# Reading an Acidic, Greasy Surface: Binder Design Against an mRNA Interferase

How does a small protein hold on to a surface that is both strongly negative and partly greasy? The target here is an mRNA interferase, an RNA-cutting enzyme, from a Chloroflexota bacterium; the sequence may be only one domain of it. At the chosen site, one stretch carries Asp98, Asp101, Glu102 and Glu104, and Glu112, Asp114, Asp117 and Asp119 add more negative charge nearby. Between and beside these acids lie greasy or small residues: Pro57, Ala105, Ala108, Phe109, Leu115 and Ile116. A binder must answer the charge without losing the greasy contacts.

Target: MKRGEIYFANLDPTQGSEQRGVRPVLVVQRNEISEFTRTVVVVPFTASQVEKYRQLPSGVYVAKGVGGLREESVALCHQIRTVDRARLLNLIGELPTDVMDEIEAAMAFTLEIDLIDED

The binder is a 69-residue minibinder. Its first helix and third helix, with the loop just before the third, face the target.

Starting binder: NNNMSKEEKRRRAERLVAFIMLLRQFRAAIRAGDLERAKEVYEEARERLPEFKRLLRRMERYVKELEAQ

A model of the two together, with the target as the first chain:
Amino acid sequence: MKRGEIYFANLDPTQGSEQRGVRPVLVVQRNEISEFTRTVVVVPFTASQVEKYRQLPSGVYVAKGVGGLREESVALCHQIRTVDRARLLNLIGELPTDVMDEIEAAMAFTLEIDLIDED
Amino acid sequence: NNNMSKEEKRRRAERLVAFIMLLRQFRAAIRAGDLERAKEVYEEARERLPEFKRLLRRMERYVKELEAQ
């Protein structure tokens, strides 16, 4: 798995009898981190309330078909989380670089990370 | 700097939001194949928000790739 790839993932914290929230997730961690841990840092997508979520600075709109997504979706960077690799099911696709640049800016806003370079 | 004033943190957040809005316009122009619009958005971002140098270089690279087509 690589940064920028989208997988279906089971995000349901409930164990056992009820499956909820199999949904696309974006891998956002550095590729080198995958050599040291079994967890993966991901950002989930939603196809619900797209007009609401795309207005948020933490939301990144992704058109239908981009990255293998079957519906227009919003990456919800404020819902960034760690999951066990076992939660990642099948690879859907990979986001293009211009979308990943917007993801980077949205995550920086969400986490109060300074993107300002010194001269 | 963790000790930055609340006012300066808010100002930096507002500028990053402005840059995000320009990135959205830039992406829309690229998706549409509208090179002239993409160039306009890049120039505006460079003039108003020069502090985001890494992201501005990536935008410039995209424009140059489109020009080479």

Everything here is computed: the structures are predicted, and each verdict on binding is read from those predictions, not from an experiment. Each mutant is compared with the parent, the best design so far.

## The middle of helix 1

What happens if Leu16 on the binder's first helix becomes threonine, the swap L16T? The mutant is expected to hurt binding, so the parent stays. In the parent, Leu16 rests against the target's Ala108 and Phe109. In the mutant, the model cannot place Thr16 reliably, so there are no new contacts to read. A likely reason is that threonine is smaller and more polar, a poor trade beside greasy neighbors.

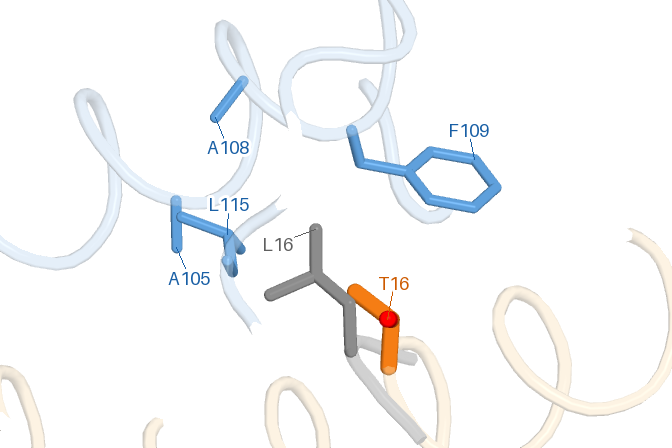
Close-up of L16T, with the old side chain gray, the new one orange and the target's Ala105, Ala108, Phe109 and Leu115 blue. The close-ups each come from a single predicted structure, whose polar contacts are dashed; a bond that most other predictions lack is treated as absent in the text.

Further along the same helix sits Arg27. Can a histidine do its job, in the swap R27H? By the model it makes no real difference, and the parent is kept. Arg27 hydrogen-bonds to the backbone of the target's Tyr61, pairs its charge with Glu102 and lies against Asp98 and Val99. His27 hydrogen-bonds to Glu102 and to the backbone of Asp98 instead. Binder Leu23 gains a contact with Glu102, while binder Arg24 loses its salt bridge there. These gains and losses may roughly cancel.

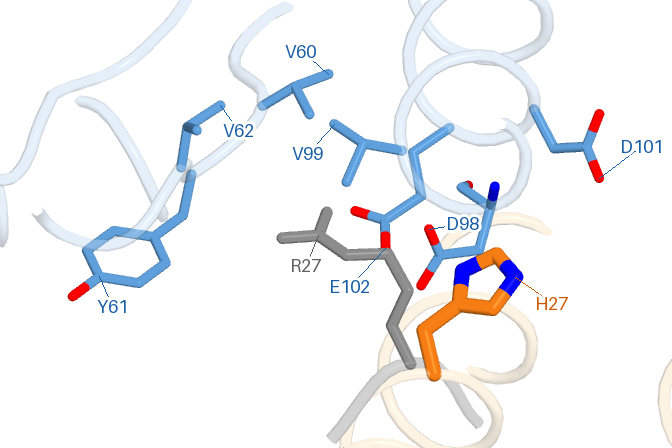
Close-up of R27H with the target's Val60, Tyr61, Val62, Asp98, Val99, Asp101 and Glu102.

Now consider Ile20, between those two positions. Would a larger greasy side chain, I20F, reach more of the target? The mutant is less likely to bind, by the model, and the parent stands. Ile20 sits against the target's Ala105, but the position of Phe20 is too uncertain to interpret. Phenylalanine is greasy too, so its bulk is the likelier problem.

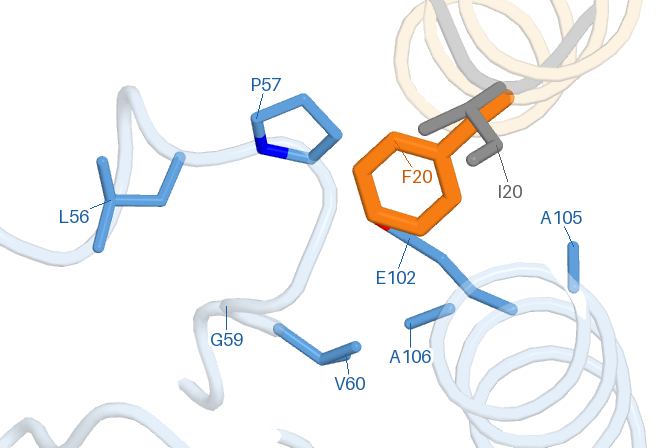
Close-up of I20F, the mutant laid onto the parent's pose, with the target's Leu56, Pro57, Gly59, Val60, Glu102, Ala105 and Ala106.

One turn back, Val17 can also grow, by a single carbon. What does V17L do? Its predicted binding is about level with the parent's, which is carried forward unchanged. Val17 touches the target's Pro57 and Phe109; Leu17 keeps Pro57 but gives up Phe109, which binder Ile20 now contacts instead. The greasy contact seems to be shared out differently rather than lost.

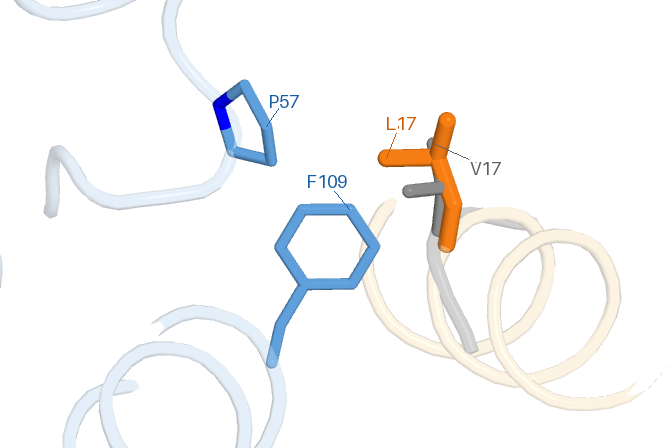
Close-up of V17L with the target's Pro57 and Phe109.

Back at Ile20, what if the size stays the same and only the branching changes, as in I20L? This swap, too, is expected to hurt, and isoleucine remains in the parent. Its contact with the target's Ala105 has no dependable replacement in the mutant's model. Since leucine matches isoleucine in size and greasiness, the shape of the side chain may matter here, though the contacts alone don't settle it.

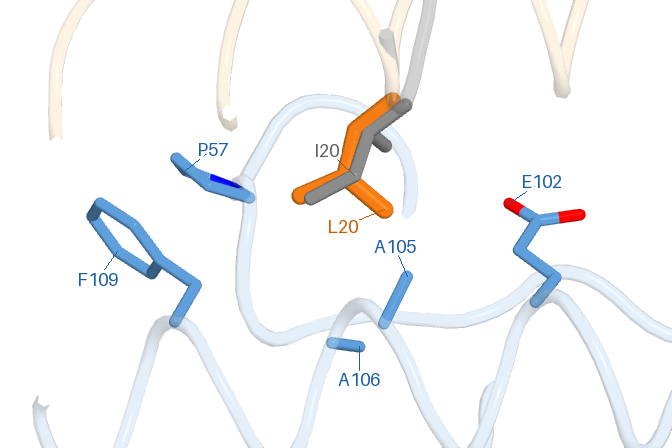
Close-up of I20L with the target's Pro57, Glu102, Ala105, Ala106 and Phe109.

## Charged positions on helices 1 and 3

Arg12 lies nearer the start of helix 1. What if its charge is reversed, in R12E? Predicted binding gets worse, and the parent keeps its arginine. Arg12 forms a salt bridge with the target's Asp114 and also lies against Ile116. Glu12 has no reliably modelled position. A negative side chain near Asp114 would be expected to repel it, where arginine attracts.

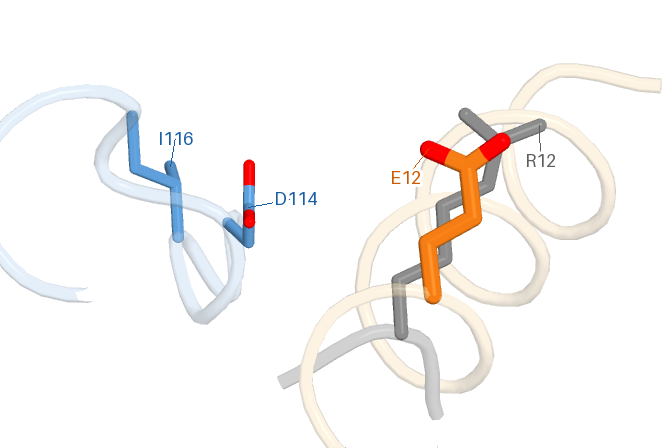
Close-up of R12E with the target's Asp114 and Ile116.

Does Arg58, on the binder's third helix, need its charge at all? Try the shorter, neutral asparagine, R58N. The mutant ranks about even with the parent, which stays in place. Arg58 makes salt bridges with the target's Asp101 and Glu104; Asn58 keeps only Asp101, through a hydrogen bond and direct packing. Elsewhere, a backbone hydrogen bond between binder Glu51 and target Asp117 disappears. A polar side chain that can still hydrogen-bond to Asp101 may be enough here.

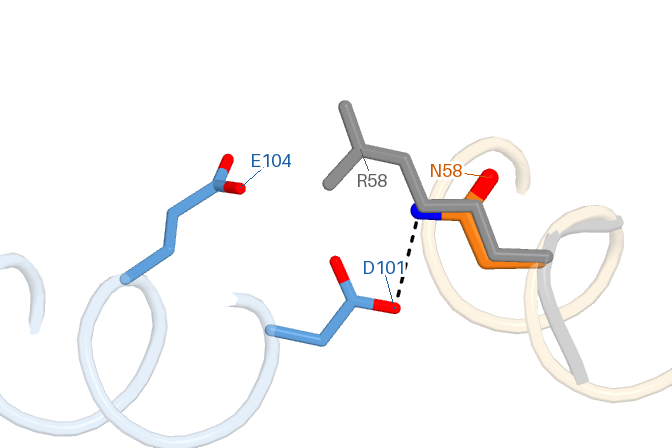
Close-up of R58N with the target's Asp101 and Glu104.

If losing the charge is one test, losing all polarity is another. What does isoleucine do at the same place, in R58I? This time the model expects weaker binding, and the parent goes on as before. The salt bridges to the target's Asp101 and Glu104 go, and Ile58 cannot be positioned with any certainty. A greasy side chain has nothing to offer two acids, which probably explains the difference from asparagine.

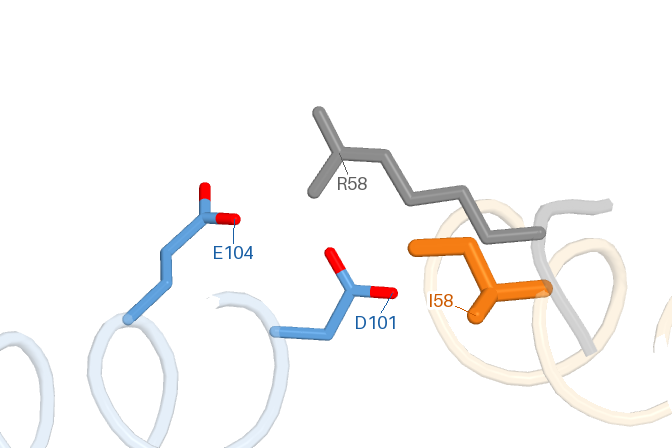
Close-up of R58I with the target's Asp101 and Glu104.

Return to Arg27 and keep its positive charge, but carry it on a slimmer side chain: what does R27K do? The mutant is far more likely to bind, by the model, and becomes the new parent. Lys27 retains the hydrogen bond to the backbone of the target's Tyr61, the salt bridge with Glu102 and the contact with Val99, but no longer lies against Asp98. Around it, binder Arg31 gains a salt bridge with Asp98 and Leu23 touches Glu102, while Arg58 stops packing on Asp101. The new Arg31 salt bridge may contribute, but these contacts don't fully explain so large a gain.

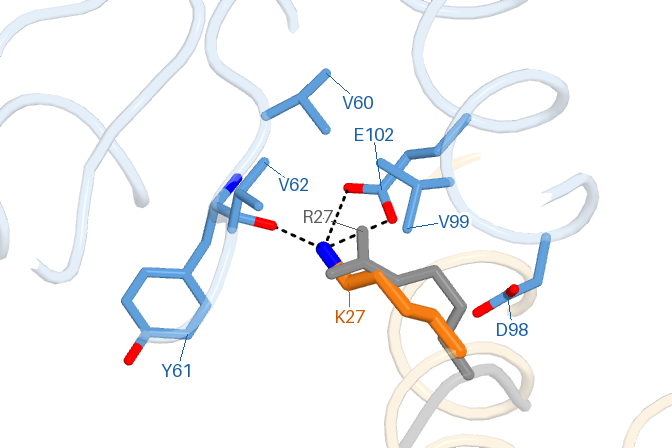
Close-up of R27K with the target's Val60, Tyr61, Val62, Asp98, Val99 and Glu102.

## The loop and the start of helix 3

With Lys27 now in the parent, look at Leu55, near the start of helix 3. Does a bigger aromatic ring, L55F, improve on it? The swap is expected to hurt, and leucine stays. Yet the contacts increase: Leu55 touches only the target's Asp101, while Phe55 touches Asp101, Glu104, Ala105 and Leu115. Meanwhile, binder Arg24 loses its salt bridge with Glu102. More contacts are not always better ones, and the bulkier ring may cost more than it brings.

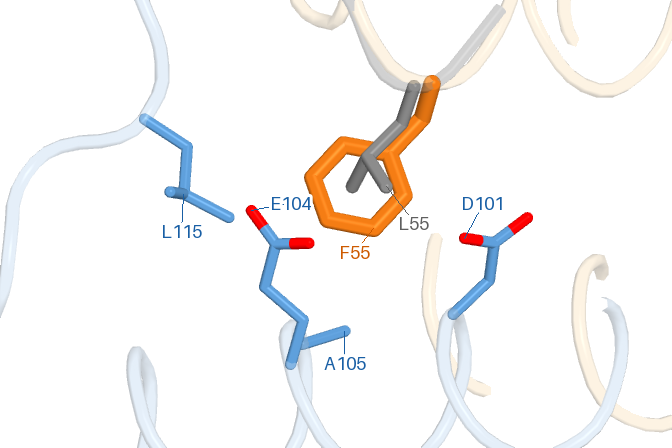
Close-up of L55F with the target's Asp101, Glu104, Ala105 and Leu115.

In the loop just before that helix sits Phe52. What does one added hydroxyl group do, in F52Y? By the model, the mutant is less likely to bind, so the parent is unchanged. Phe52 packs against the target's Leu115 and Ile116; Tyr52 keeps Leu115 but loses Ile116. Binder Arg58 regains contact with Asp101, evidently without making up the difference. The added polarity probably sits poorly beside two greasy residues.

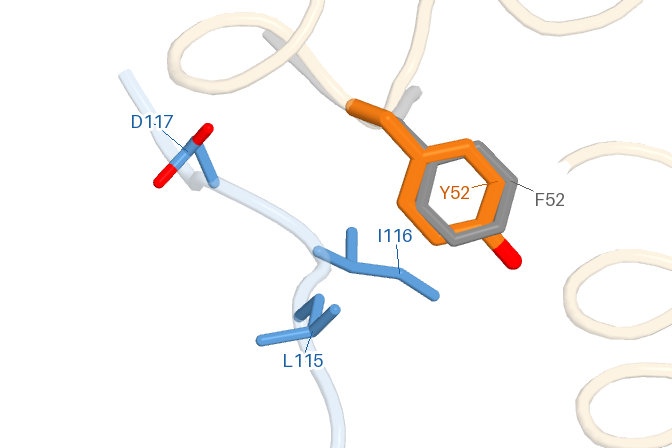
Close-up of F52Y with the target's Leu115, Ile116 and Asp117.

Leu55's one listed contact is with an acid, Asp101. Would a polar side chain suit it better, as in L55N? Predicted binding falls sharply, and the parent holds. The contact with Asp101 is gone, and the model offers no trustworthy placement for Asn55. Asparagine is much less greasy than leucine, so this position probably relies on greasiness despite its acidic neighbor.

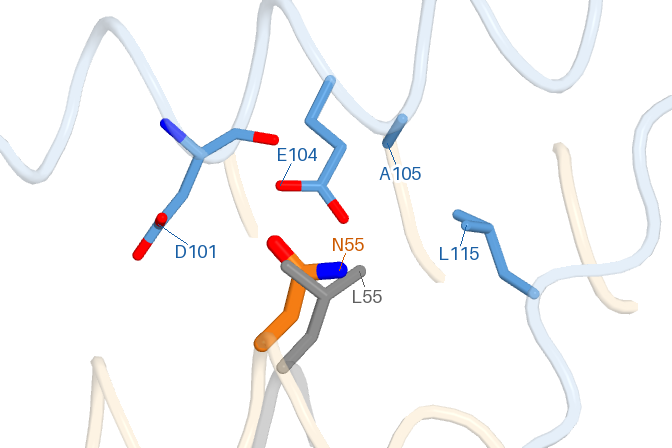
Close-up of L55N, the mutant laid onto the parent's pose, with the target's Asp101, Glu104, Ala105 and Leu115.

## Facing the target's acids

Lys27 is positive. What if it becomes negative, in K27E? The model expects a large loss, and the parent keeps its lysine. Lys27 hydrogen-bonds to the backbone of the target's Tyr61 and forms a salt bridge with Glu102; for Glu27 no secure placement emerges. Like charges repel, so a glutamate near Glu102 is a plausible cause.

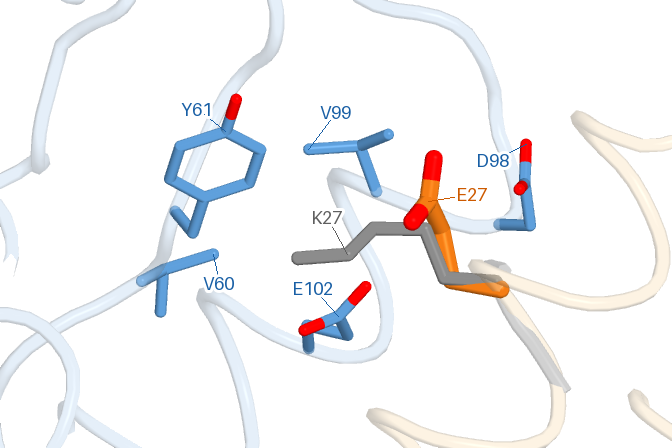
Close-up of K27E with the target's Val60, Tyr61, Asp98, Val99 and Glu102.

Tyr62 sits further along helix 3. How much depends on its hydroxyl group, the only thing that Y62F removes? A great deal, by the model: the mutant is far less likely to bind and is set aside. Tyr62 both packs on the target's Asp98 and hydrogen-bonds to it. Phe62 cannot make that hydrogen bond, and its own position is left unclear. Losing the bond is the likeliest reason.

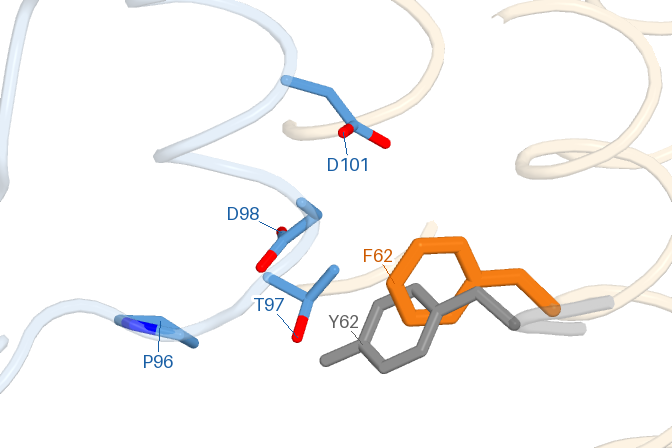
Close-up of Y62F with the target's Pro96, Thr97, Asp98 and Asp101.

What about Ile20 once more, now swapped for threonine, which also branches next to the backbone? I20T is expected to hurt badly, and the parent is retained. Ile20's contact with the target's Ala105 has no clear successor in the model. Threonine is smaller and more polar, so similar branching apparently doesn't make up for the lost greasy surface.

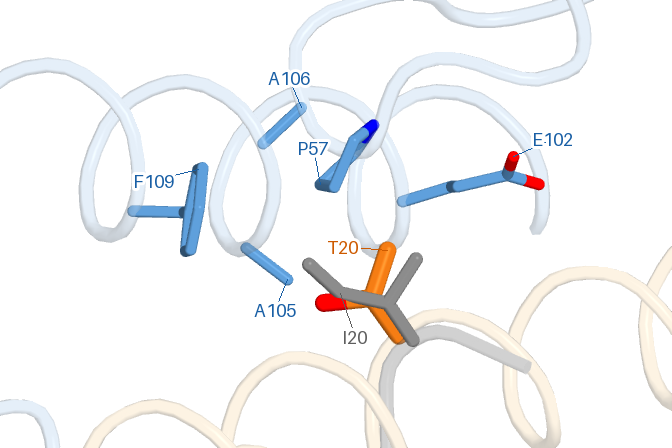
Close-up of I20T, the mutant laid onto the parent's pose, with the target's Pro57, Glu102, Ala105, Ala106 and Phe109.

Does the changed parent alter the verdict on R12E, tried earlier beside Arg27? With Lys27 present, the swap is again expected to hurt, this time by a wide margin, and Arg12 stays. Once more, the salt bridge with the target's Asp114 and the packing on Ile116 are lost, with no firm position for Glu12. Repulsion between acids remains the simplest reading.

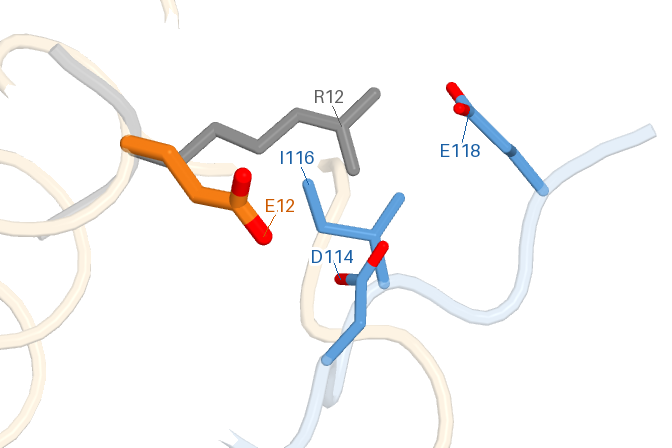
Close-up of R12E, the mutant laid onto the parent's pose, with the target's Asp114, Ile116 and Glu118.

And if Tyr62 gives up its ring for a negative charge, in Y62E? Predicted binding drops steeply, so tyrosine remains in the parent. Its packing and hydrogen bond with the target's Asp98 vanish, and Glu62 is not modelled dependably. A second acid facing Asp98 would probably be repelled.

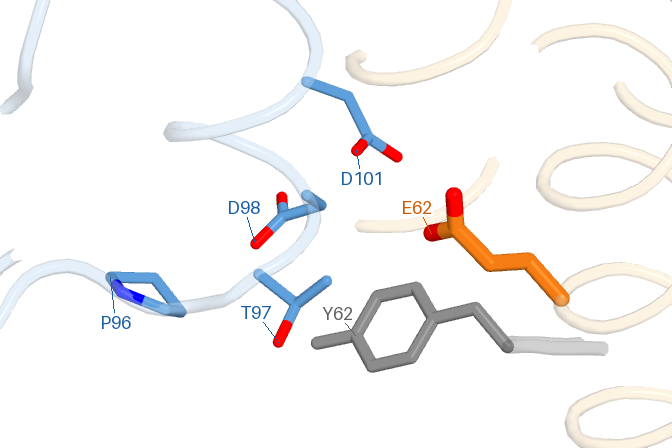
Close-up of Y62E with the target's Pro96, Thr97, Asp98 and Asp101.

Beside Lys27 is Phe26. What does a hydroxyl group do here, in F26Y? The mutant is more likely to bind, by the model, and becomes the new parent. Phe26 has only a marginal contact with the target's Asp98, whereas Tyr26 packs against it properly. No hydrogen bond is modelled, but tyrosine's added polarity may suit an acidic neighbor better.

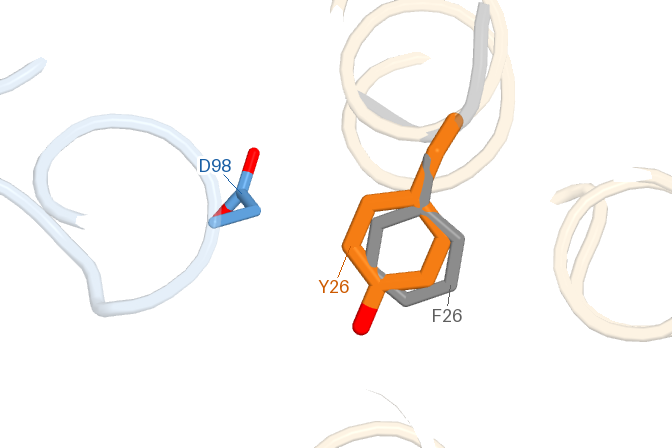
Close-up of F26Y with the target's Asp98.

Finally, Arg58 has been swapped for a neutral and a greasy residue. What if it turns negative, in R58E? The model expects severe harm, and the parent survives. Arg58's salt bridges with the target's Asp101 and Glu104 are lost, and Glu58 has no settled place. Facing two acids with a third probably creates repulsion.

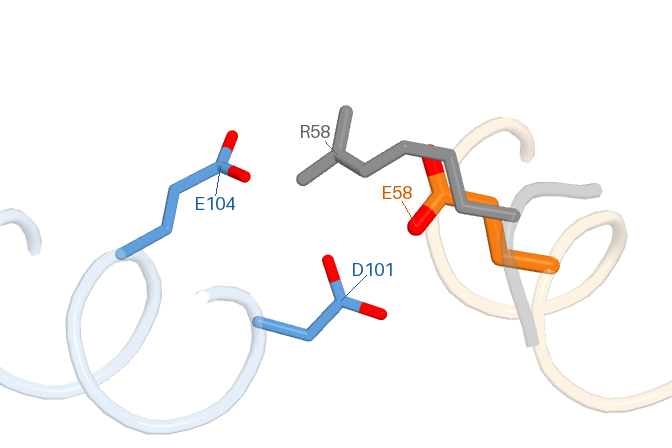
Close-up of R58E with the target's Asp101 and Glu104.

The best design is therefore the starting binder with two swaps, R27K and F26Y. It is predicted to bind far better than the start.

Final binder: NNNMSKEEKRRRAERLVAFIMLLRQYKAAIRAGDLERAKEVYEEARERLPEFKRLLRRMERYVKELEAQ

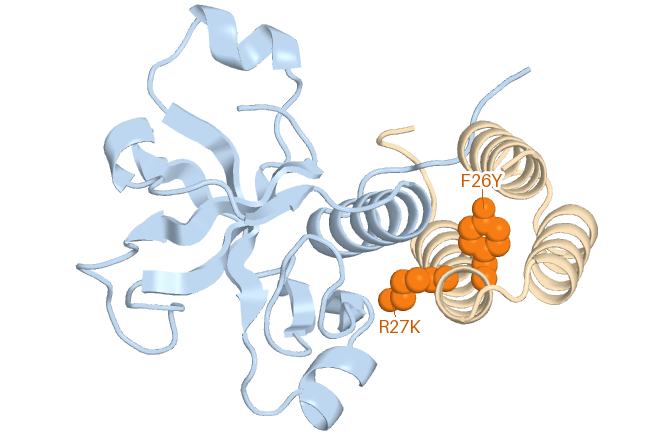
The whole final complex, with the target pale blue, the binder pale orange and the side chains that differ from the start shown as orange spheres.

## What this target wants from a binder

The predictions favor a binder that meets the target's acids with positive or hydrogen-bonding side chains and keeps a greasy strip between them. On helix 1, position 12 favors arginine near Asp114, and position 27 favors lysine near Glu102. Arginine and histidine are workable at 27, but lysine is predicted to be much better. Glutamate is expected to hurt at both positions.

Position 58, facing Asp101 and Glu104, is more forgiving: arginine and asparagine come out about level, while isoleucine and glutamate do not keep up. Near Asp98, tyrosine is favored at both 26 and 62. At 62 neither phenylalanine nor glutamate replaces it, which points to the value of its hydrogen bond.

The greasy positions differ in how strict they are. Position 16 favors leucine over threonine. Position 20 favors isoleucine over phenylalanine, leucine and threonine, so greasiness alone is not enough there. Position 17 accepts valine or leucine. Position 55 favors leucine over both a larger ring and a polar side chain, and position 52 favors phenylalanine over tyrosine beside Leu115 and Ile116.

Above all, the predictions advise against adding negative charge opposite the target's acids, putting polar groups into the greasy strip, or judging a swap by its number of contacts. Binder Arg24 and Arg54 also form salt bridges with the target in the final model, but neither was varied, so their importance remains untested.